# Tuning a nanobody against a Lactococcus immunity protein domain

The starting design was a nanobody (VHH) modelled against an Immunity protein 30 domain-containing protein from Lactococcus hodotermopsidis. All structures and binding changes described here came from computation, and none from experiment.

Target sequence: MVSNMGKLLEEIKHSLENERDFNKTVNILKPLDEEVLREALICLAIDSQNMNYYFLILQLIQENETWTHHLTASRLLSVSLVSFEGAENIALNHLRRAIELDNDNVELKL

Starting nanobody: QVQLVESGGGLVQAGGSLTLSCVASGRTGGVAAMGWFRQAPGKEREFVAAIYIRSGTTNYADSVKGRFTISRDDAKNTVYLQMNSLKPEETAVYYCAARYTDTGPGNEELYPYWGQGTQVTVSS

Modelled complex:
């Protein structure tokens, strides 16, 4: 039986990797709760090692810069895409930016 | 792609004990949390317990606290659910689940990977 997350992963993967439709994929991602978005991107990136999953979260940041999107970008690089050169430094920059956007959120300092 | 296989289910008398196992295989590197859910006949699936792999932190549903223990064998990619003092209302299919994140609510919707389930029947 395919889980609700599993169905979402298939939809995103198909849109990005098979149809090669970046804009459609961005539109699939926009309405997602951040925790769902984060799990989905991490899952897909770890399986594919495709940097386009990082570019997707960058596009979301460009359209609506939030501390939670920056945290997603940071975790995506540090968990899924850590083997790419520079990923650790870029992940740290995203984390610093997330902290700047949410000075009251002590959870980000962990 | 993570594959999960549960085992250890069966028939047990009320007040008895049972240990469930869940073996993870495939792309298990990066799995951050594993958990147990259950679904009784005619009811919605509900959270039972979770373990956070890096920290070893555990979380339990209120209904099972003090009676159930979740644990992990780091070397075997295996998670256990020790169930003590079982009650008839705990009759259900028990499912193992795994995810790559350890933040946010641990709702079932965050878990991309699920096992097929193992039946636990607690007789009165």
């Amino acid at each position: 039986m395919v889980s609700n997350m599993g169905k979402l992963l298939e939809e995103i993967k198909h849109s990005l990797e098979n149809e090669r439709d970046f804009n459609k994929t961005v539109n699939i991602l926009k309405p997602l709760d951040e925790e769902v978005l984060r799990e989905a991107l991490i899952c897909l990136a770890i399986d594919s090692q495709n940097m386009n999953y990082y570019f997707l979260i960058l596009q979301l940041i460009q359209e609506n810069e939030t501390w939670t999107h920056h945290l997603t970008a940071s975790r995506l690089l540090s968990v899924s895409l850590v083997s790419f050169e520079g990923a650790e430094n870029i992940a740290l920059n995203h984390l610093r930016r997330a902290i700047e956007l949410d000075n009251d959120n002590v959870e980000l300092k962990l | 792609q993570v594959q999960l296989v549960e085992s250890g289910g069966g028939l047990v008398q009320a007040g008895g004990s049972l240990t469930l196992s869940c073996v993870a295989s495939g792309r298990t590197g990066g799995v951050a949390a594993m958990g147990w859910f259950r679904q009784a006949p005619g009811k919605e699936r509900e959270f039972v317990a979770a373990i956070y792999i890096r920290s070893g932190t555990t979380n339990y549903a209120d209904s099972v606290k003090g009676r159930f223990t979740i644990s992990r064998d780091d070397a075997k990619n295996t998670v256990y659910l020790q169930m003590n003092s079982l009650k008839p209302e705990e009759t259900a299919v028990y499912y193992c689940a795994a995810r790559y994140t350890d933040t946010g609510p641990g709702n079932e919707e965050l878990y991309p990977y699920w096992g097929q389930g193992t039946q636990v029947t607690v007789s009165s």

Residues are numbered sequentially along each chain, without an antibody numbering scheme.

The nanobody met a largely helical surface, mostly through CDR3. Its Y100 lay against target I42, C43 and I46, and its T101 against target R38 and E39. Both made backbone hydrogen bonds to E39, and T101 added a side-chain bond. Nanobody T103 hydrogen-bonded to target R38, P105 touched E35, and L110 covered E35 and V36, while E109 sat near the target's like-charged D33. Nanobody P112 nestled among target M5, E39 and C43, with Y113 also touching C43.

In CDR1, R27 hydrogen-bonded to the backbone of target I46. In the framework, Q1 made a backbone hydrogen bond to target D47, and W114 rested on target S3.

All mutations were in the nanobody. Each mutant was built on and compared with the best design so far, called the template.

## 1. Mutant P112K

P112K was strongly disfavored by the calculation. In CDR3, the compact proline ring had fitted against target M5, E39 and C43, whereas the lysine mutant could not be placed reliably. Lysine might have paired with E39, but its long, charged side chain probably suited this partly nonpolar spot poorly, and it lacks proline's restraint on the backbone.

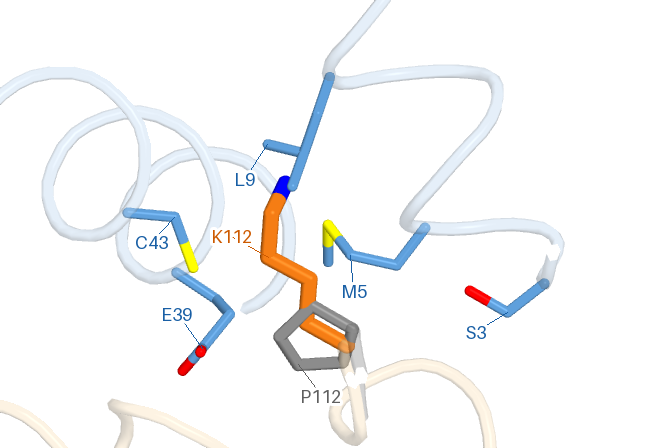
P112K laid onto the template's pose near target M5, E39 and C43, with the old side chain gray, the new one orange and target residues blue. Throughout, dashed lines are the polar contacts of just the one model drawn; the text follows the consensus of the predictions, so the two can differ.

## 2. Mutant G30W/T101W

G30W/T101W came out far behind in the prediction. G30 in CDR1 had made no lasting contact, but T101 had lain against target R38 and E39 and hydrogen-bonded to E39. With two tryptophans, the binding mode became uncertain. Losing the threonine hydroxyl and crowding its site is a plausible cause, although either mutation could have contributed.

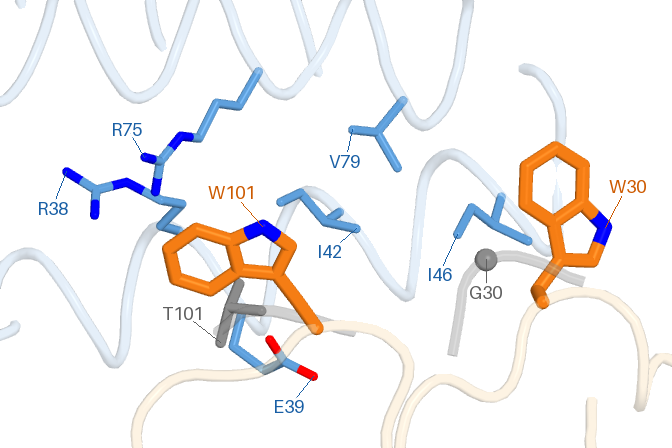
G30W/T101W with target R38, E39, I42, I46, R75 and V79.

## 3. Mutant R27W/G104Y

The calculation disfavored R27W/G104Y. R27 had hydrogen-bonded to the backbone of target I46, and G104 in CDR3 had only grazed target E35. No dependable arrangement emerged for the mutant. The aromatic rings replaced a flexible hydrogen-bond donor and a glycine that may help the loop turn, and their effects could not be separated.

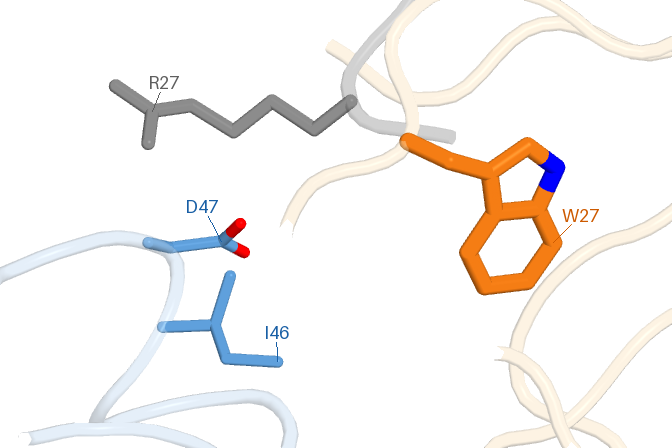
R27W beside target I46 and D47.

## 4. Mutant P112Q/Y113F

P112Q/Y113F fell well behind the template in the prediction. P112 had touched target M5, E39 and C43, and Y113 had touched C43, but the mutant's position on the target was unresolved. Phenylalanine removes only a hydroxyl from tyrosine, so suspicion fell more on the proline, whose replacement alone had been costly in mutant 1.

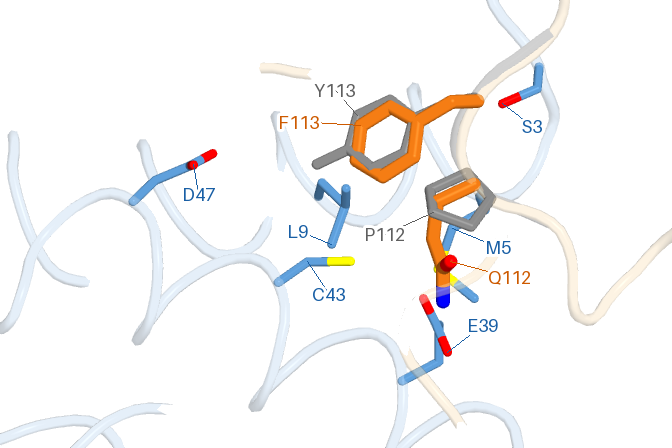
P112Q/Y113F laid onto the template's pose near target M5, E39, C43 and D47.

## 5. Mutant Y100D/T101I

Y100D/T101I was heavily disfavored by the calculation. The mutant had no trustworthy placement, so the likely reasons come from the old contacts. Aspartate put a small, charged group where the tyrosine had covered target I42, C43 and I46. Isoleucine kept threonine's branched shape but could not supply its side-chain hydrogen bond to target E39.

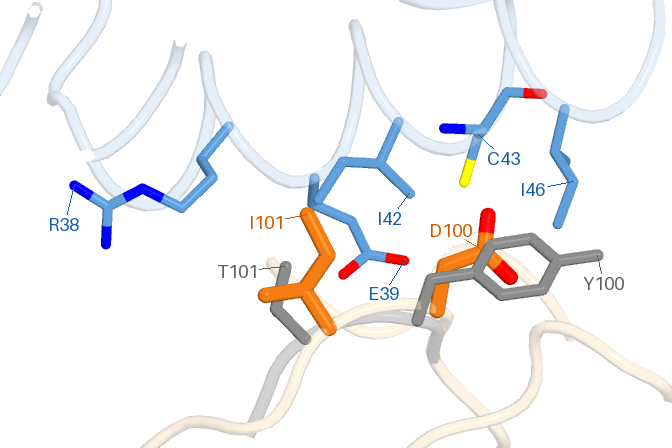
Y100D/T101I laid onto the template's pose near target R38, E39, I42, C43 and I46.

## 6. Mutant G30K/E109D

G30K/E109D came out ahead in the prediction. Where glycine had offered no stable contact, K30 lay along target I46 and V79 and hydrogen-bonded to the V79 backbone. Lysine suits such a site because its hydrocarbon stem can cover nonpolar groups while its tip donates a hydrogen bond.

In CDR3, the shorter D109 hydrogen-bonded to target N4, replacing the close approach of E109 to the negative D33. Nanobody T103 also gained a contact with target E107. Either mutation could have helped, and both were carried forward in the new template.

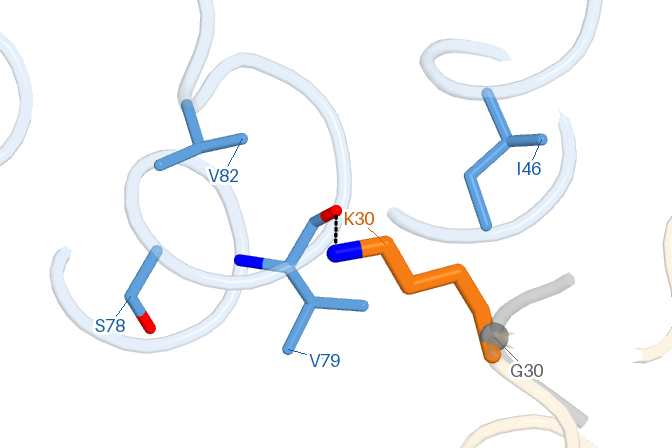
G30K beside target I46, S78, V79 and V82.

## 7. Mutant T101P/G104I

The calculation strongly disfavored T101P/G104I, and left its position on the target in doubt. T101 had held target E39 through both backbone and side chain, and proline has neither an amide hydrogen nor a hydroxyl to donate. Isoleucine also added a branched side chain where G104 had just brushed target E35. Both changes may have distorted CDR3.

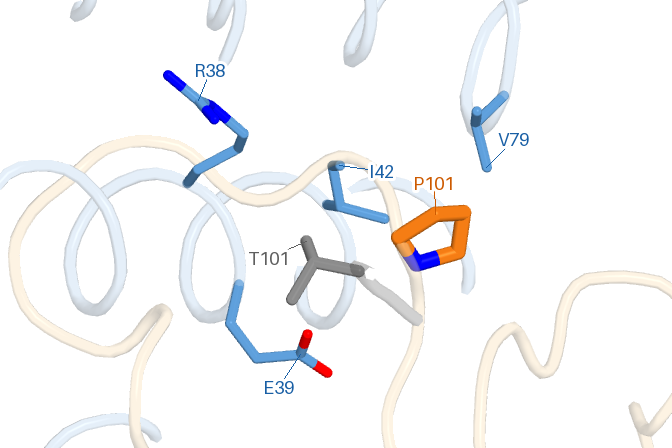
T101P laid onto the template's pose near target R38, E39, I42 and V79.

## 8. Mutant R27I

R27I came out behind in the prediction. In the current template, R27 formed a salt bridge with target D47 as well as its hydrogen bond to the I46 backbone. Isoleucine kept only a nonpolar contact with I46, and nanobody T103 lost its interactions with target R38 and E107. This single mutation suggested that arginine's polar tip was worth more here than extra hydrophobic contact.

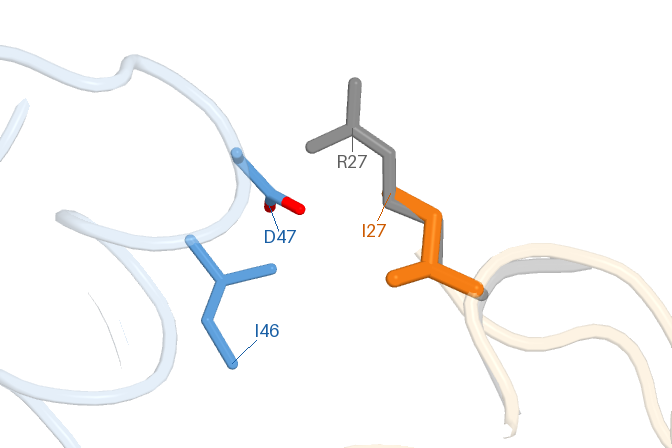
R27I beside target I46 and D47.

## 9. Mutant Y100D/L110P

Y100D/L110P was disfavored by a wide margin in the calculation, with no reliable binding mode. As in mutant 5, aspartate removed the aromatic cover from target I42, C43 and I46. Proline replaced a leucine that had touched target E35 and V36, and may also have strained the loop. The recurrence of Y100D implicated it without isolating it.

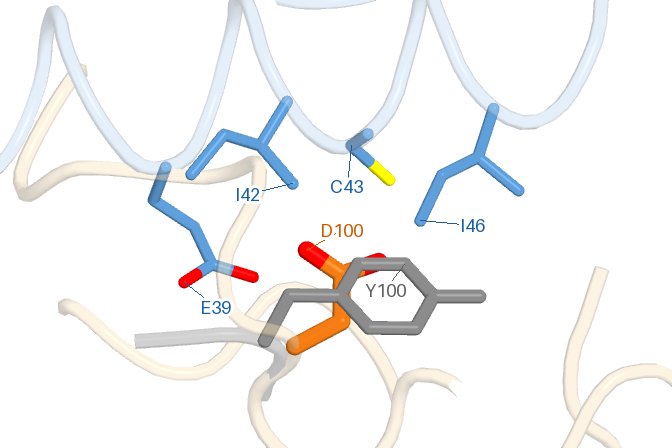
Y100D laid onto the template's pose near target E39, I42, C43 and I46.

## 10. Mutant R99P/Y100I

In the prediction, R99P/Y100I came out far behind. R99 in CDR3 had made only marginal contact with target E39, while Y100 had bonded to E39 through its backbone and covered the nonpolar patch. The mutant could not be docked with confidence. Isoleucine may have lacked the reach of the ring, or the adjacent proline may have bent the backbone away from E39.

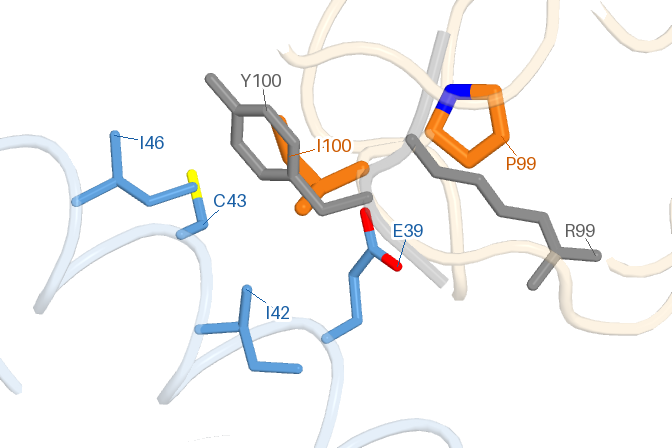
R99P/Y100I with target E39, I42, C43 and I46.

## 11. Mutant K30S/T101S

K30S/T101S was disfavored by the calculation. S30 scarcely reached target I46 and V79 and lost the hydrogen bond to the V79 backbone. S101 preserved the hydrogen bonds to target E39, but without threonine's methyl group it no longer fitted closely against R38 and E39. Nanobody D102 gained a salt bridge with target R75, while T103 lost contact with target E107. The smaller side chains probably left the interface less well filled.

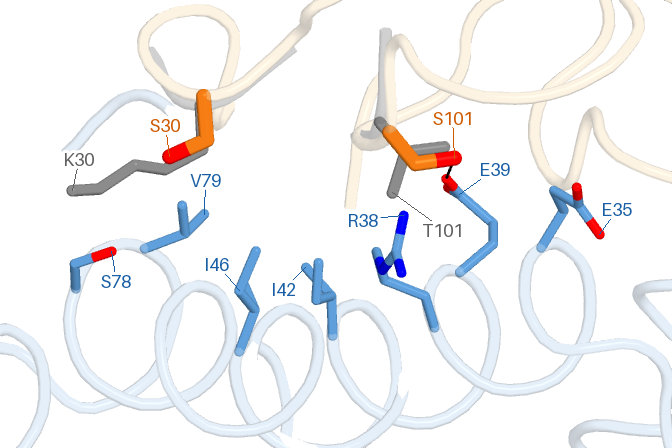
K30S/T101S with target R38, E39, I46 and V79.

## 12. Mutant K30S/T103S

K30S/T103S also came out behind in the prediction. S30 again gave up most of lysine's contact with target I46 and V79. S103 lost the hydrogen bond to target R38 and the contact with E107, only skimming E35, although nanobody R27 settled against target I46. Together with mutant 11, this pointed to the value of K30, but serine was never tested there alone.

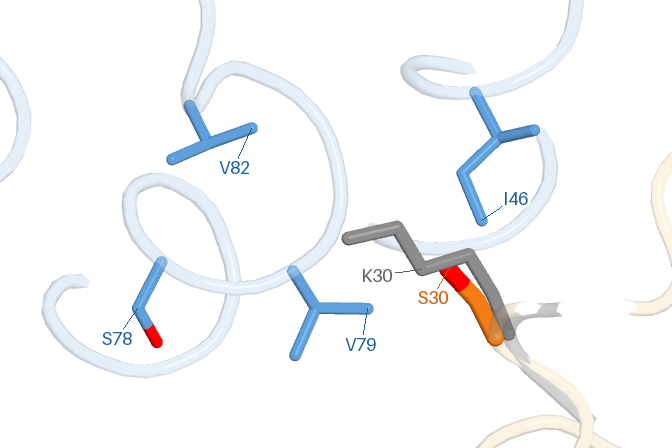
K30S beside target I46, S78, V79 and V82.

## 13. Mutant L110K/Y113N

The calculation disfavored L110K/Y113N by a large margin. K110 stayed against target E35 and formed a salt bridge with it, but lost leucine's contact with V36. N113 did not maintain tyrosine's contact with target C43. Nanobody Y100 gained contact with target E39, while P112 came away from target M5. The shift at P112 may have mattered, but the contacts did not fully explain so large a drop.

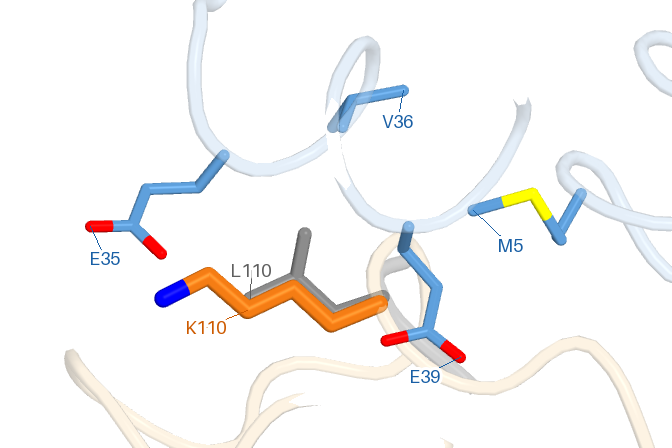
L110K beside target M5, E35, V36 and E39.

## 14. Mutant L110Q

L110Q was favored by the calculation and became the template. Glutamine remained against target E35 and let go of V36. Elsewhere in CDR3, D102 formed a salt bridge with target R75, and G104 gained a backbone hydrogen bond to target E35. Framework Q1 exchanged its hydrogen bond to target D47 for simple contact.

The advantage belonged to this one mutation, but its mechanism may have been indirect. A polar residue beside E35 perhaps let the rest of the loop seat more favorably.

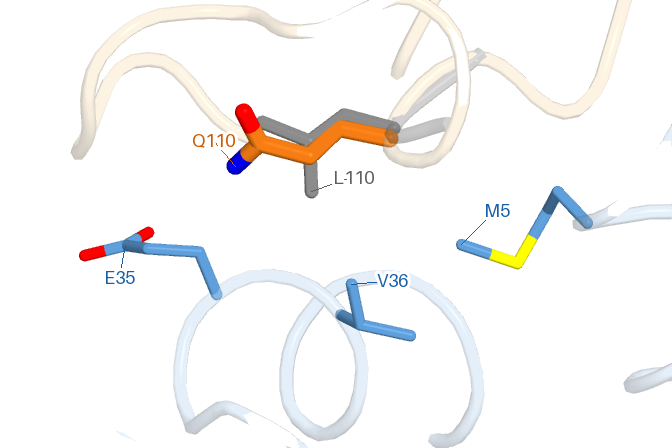
L110Q beside target M5, E35 and V36.

## 15. Mutant D102G

D102G came out far behind in the prediction. Glycine removed the salt bridge with target R75 and made no persistent contact of its own. Nanobody T103 lost its hydrogen bonds to target E35 and R38, and K30 lost its bond to the V79 backbone. New interactions of T101, D109 and Q110 with target I42, N4 and E35, respectively, did not compensate. The aspartate appeared to provide both charge pairing and support for the loop's shape.

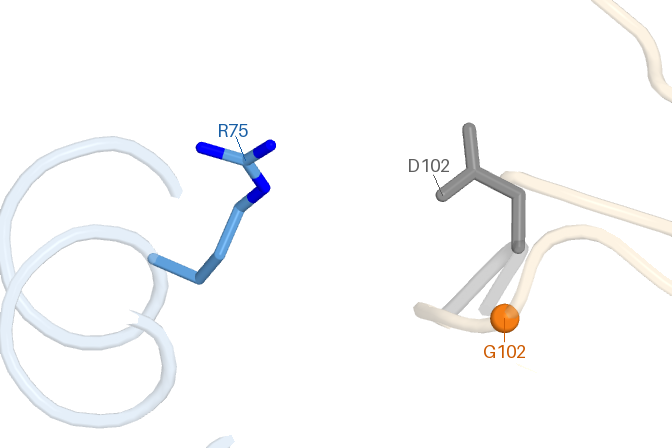
D102G beside target R75.

## 16. Mutant G104A/P112A

G104A/P112A was strongly disfavored by the calculation. A104 lost glycine's backbone hydrogen bond to target E35, and A112 touched target E39 and C43 but no longer M5. Nanobody Y100 and T103 gained contact with target E39 and E35, respectively, while K30 left target I46 and T103 lost its bond to R38. Alanine is stiffer than glycine and freer than proline, so either mutation could have reshaped CDR3.

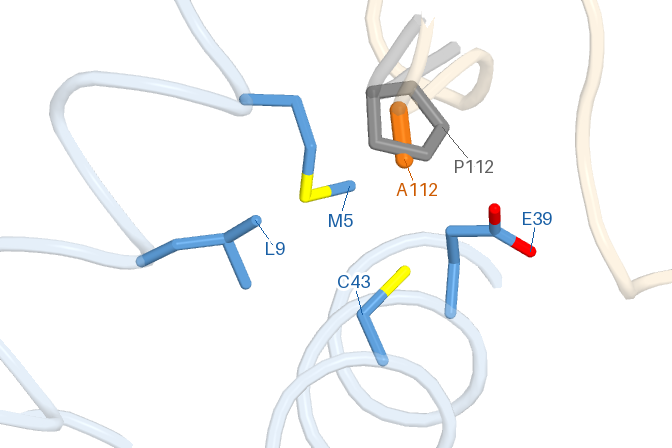
P112A beside target M5, L9, E39 and C43.

## 17. Mutant Q110E/Y113M

Q110E/Y113M came out ahead in the prediction, and both mutations were kept. E110 lay against target E35 as glutamine had, now bringing like charges together. M113 did not retain tyrosine's contact with target C43, and nanobody Q1 lost contact with target D47. These changes did not explain the gain, and neither mutation could be credited alone.

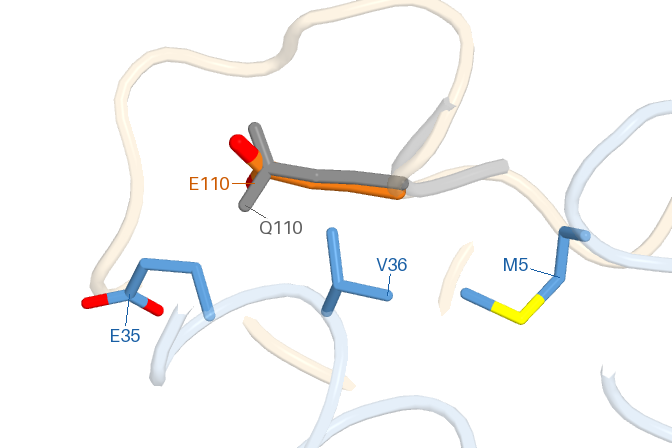
Q110E beside target M5, E35 and V36.

## The resulting design

Mutant 17 was the best design overall. It differed from the start by G30K/E109D/L110E/Y113M, came out far ahead of it in the prediction, and had a confidently modelled interface.

Final nanobody: QVQLVESGGGLVQAGGSLTLSCVASGRTGKVAAMGWFRQAPGKEREFVAAIYIRSGTTNYADSVKGRFTISRDDAKNTVYLQMNSLKPEETAVYYCAARYTDTGPGNEDEYPMWGQGTQVTVSS

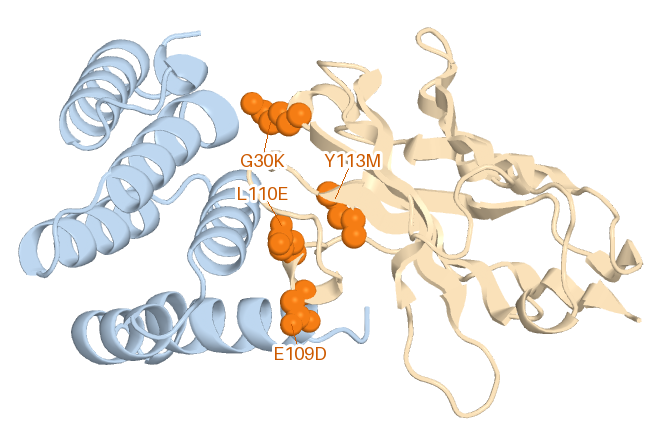
The whole final complex, with the target pale blue, the nanobody pale orange and side chains that differ from the start as orange spheres.

## What this target asks of a binder

The predictions favored a CDR3 that kept its shape along the target surface from E35 to I46. Its core was an aromatic Y100 over target I42, C43 and I46, a small hydroxyl-bearing T101 at target E39, and a compact P112 against target M5, E39 and C43. Around these, acidic D102 paired with target R75, T103 hydrogen-bonded to target E35 and R38, and G104 offered its backbone to E35. The evidence was most direct for D102 and P112, which were each mutated alone.

In CDR1, long basic side chains were favored: R27 near target I46 and D47, and K30 across target I46 and V79. The short, acidic D109 reached target N4, although its benefit was never separated from that of K30. Position 110 did better with glutamine than leucine and accepted glutamate alongside M113, while position 113 needed no direct contact in the best design.

The predictions argued against replacing P112 or D102, or making position 27 hydrophobic. Mutants that added bulk at 101 or 104, removed the ring at 100 or introduced prolines into CDR3 also fell behind, though always with two mutations at once. Charge pairing alone was a poor guide near target E35, where a mutant with a new salt bridge was disfavored and one with neighboring like charges was favored.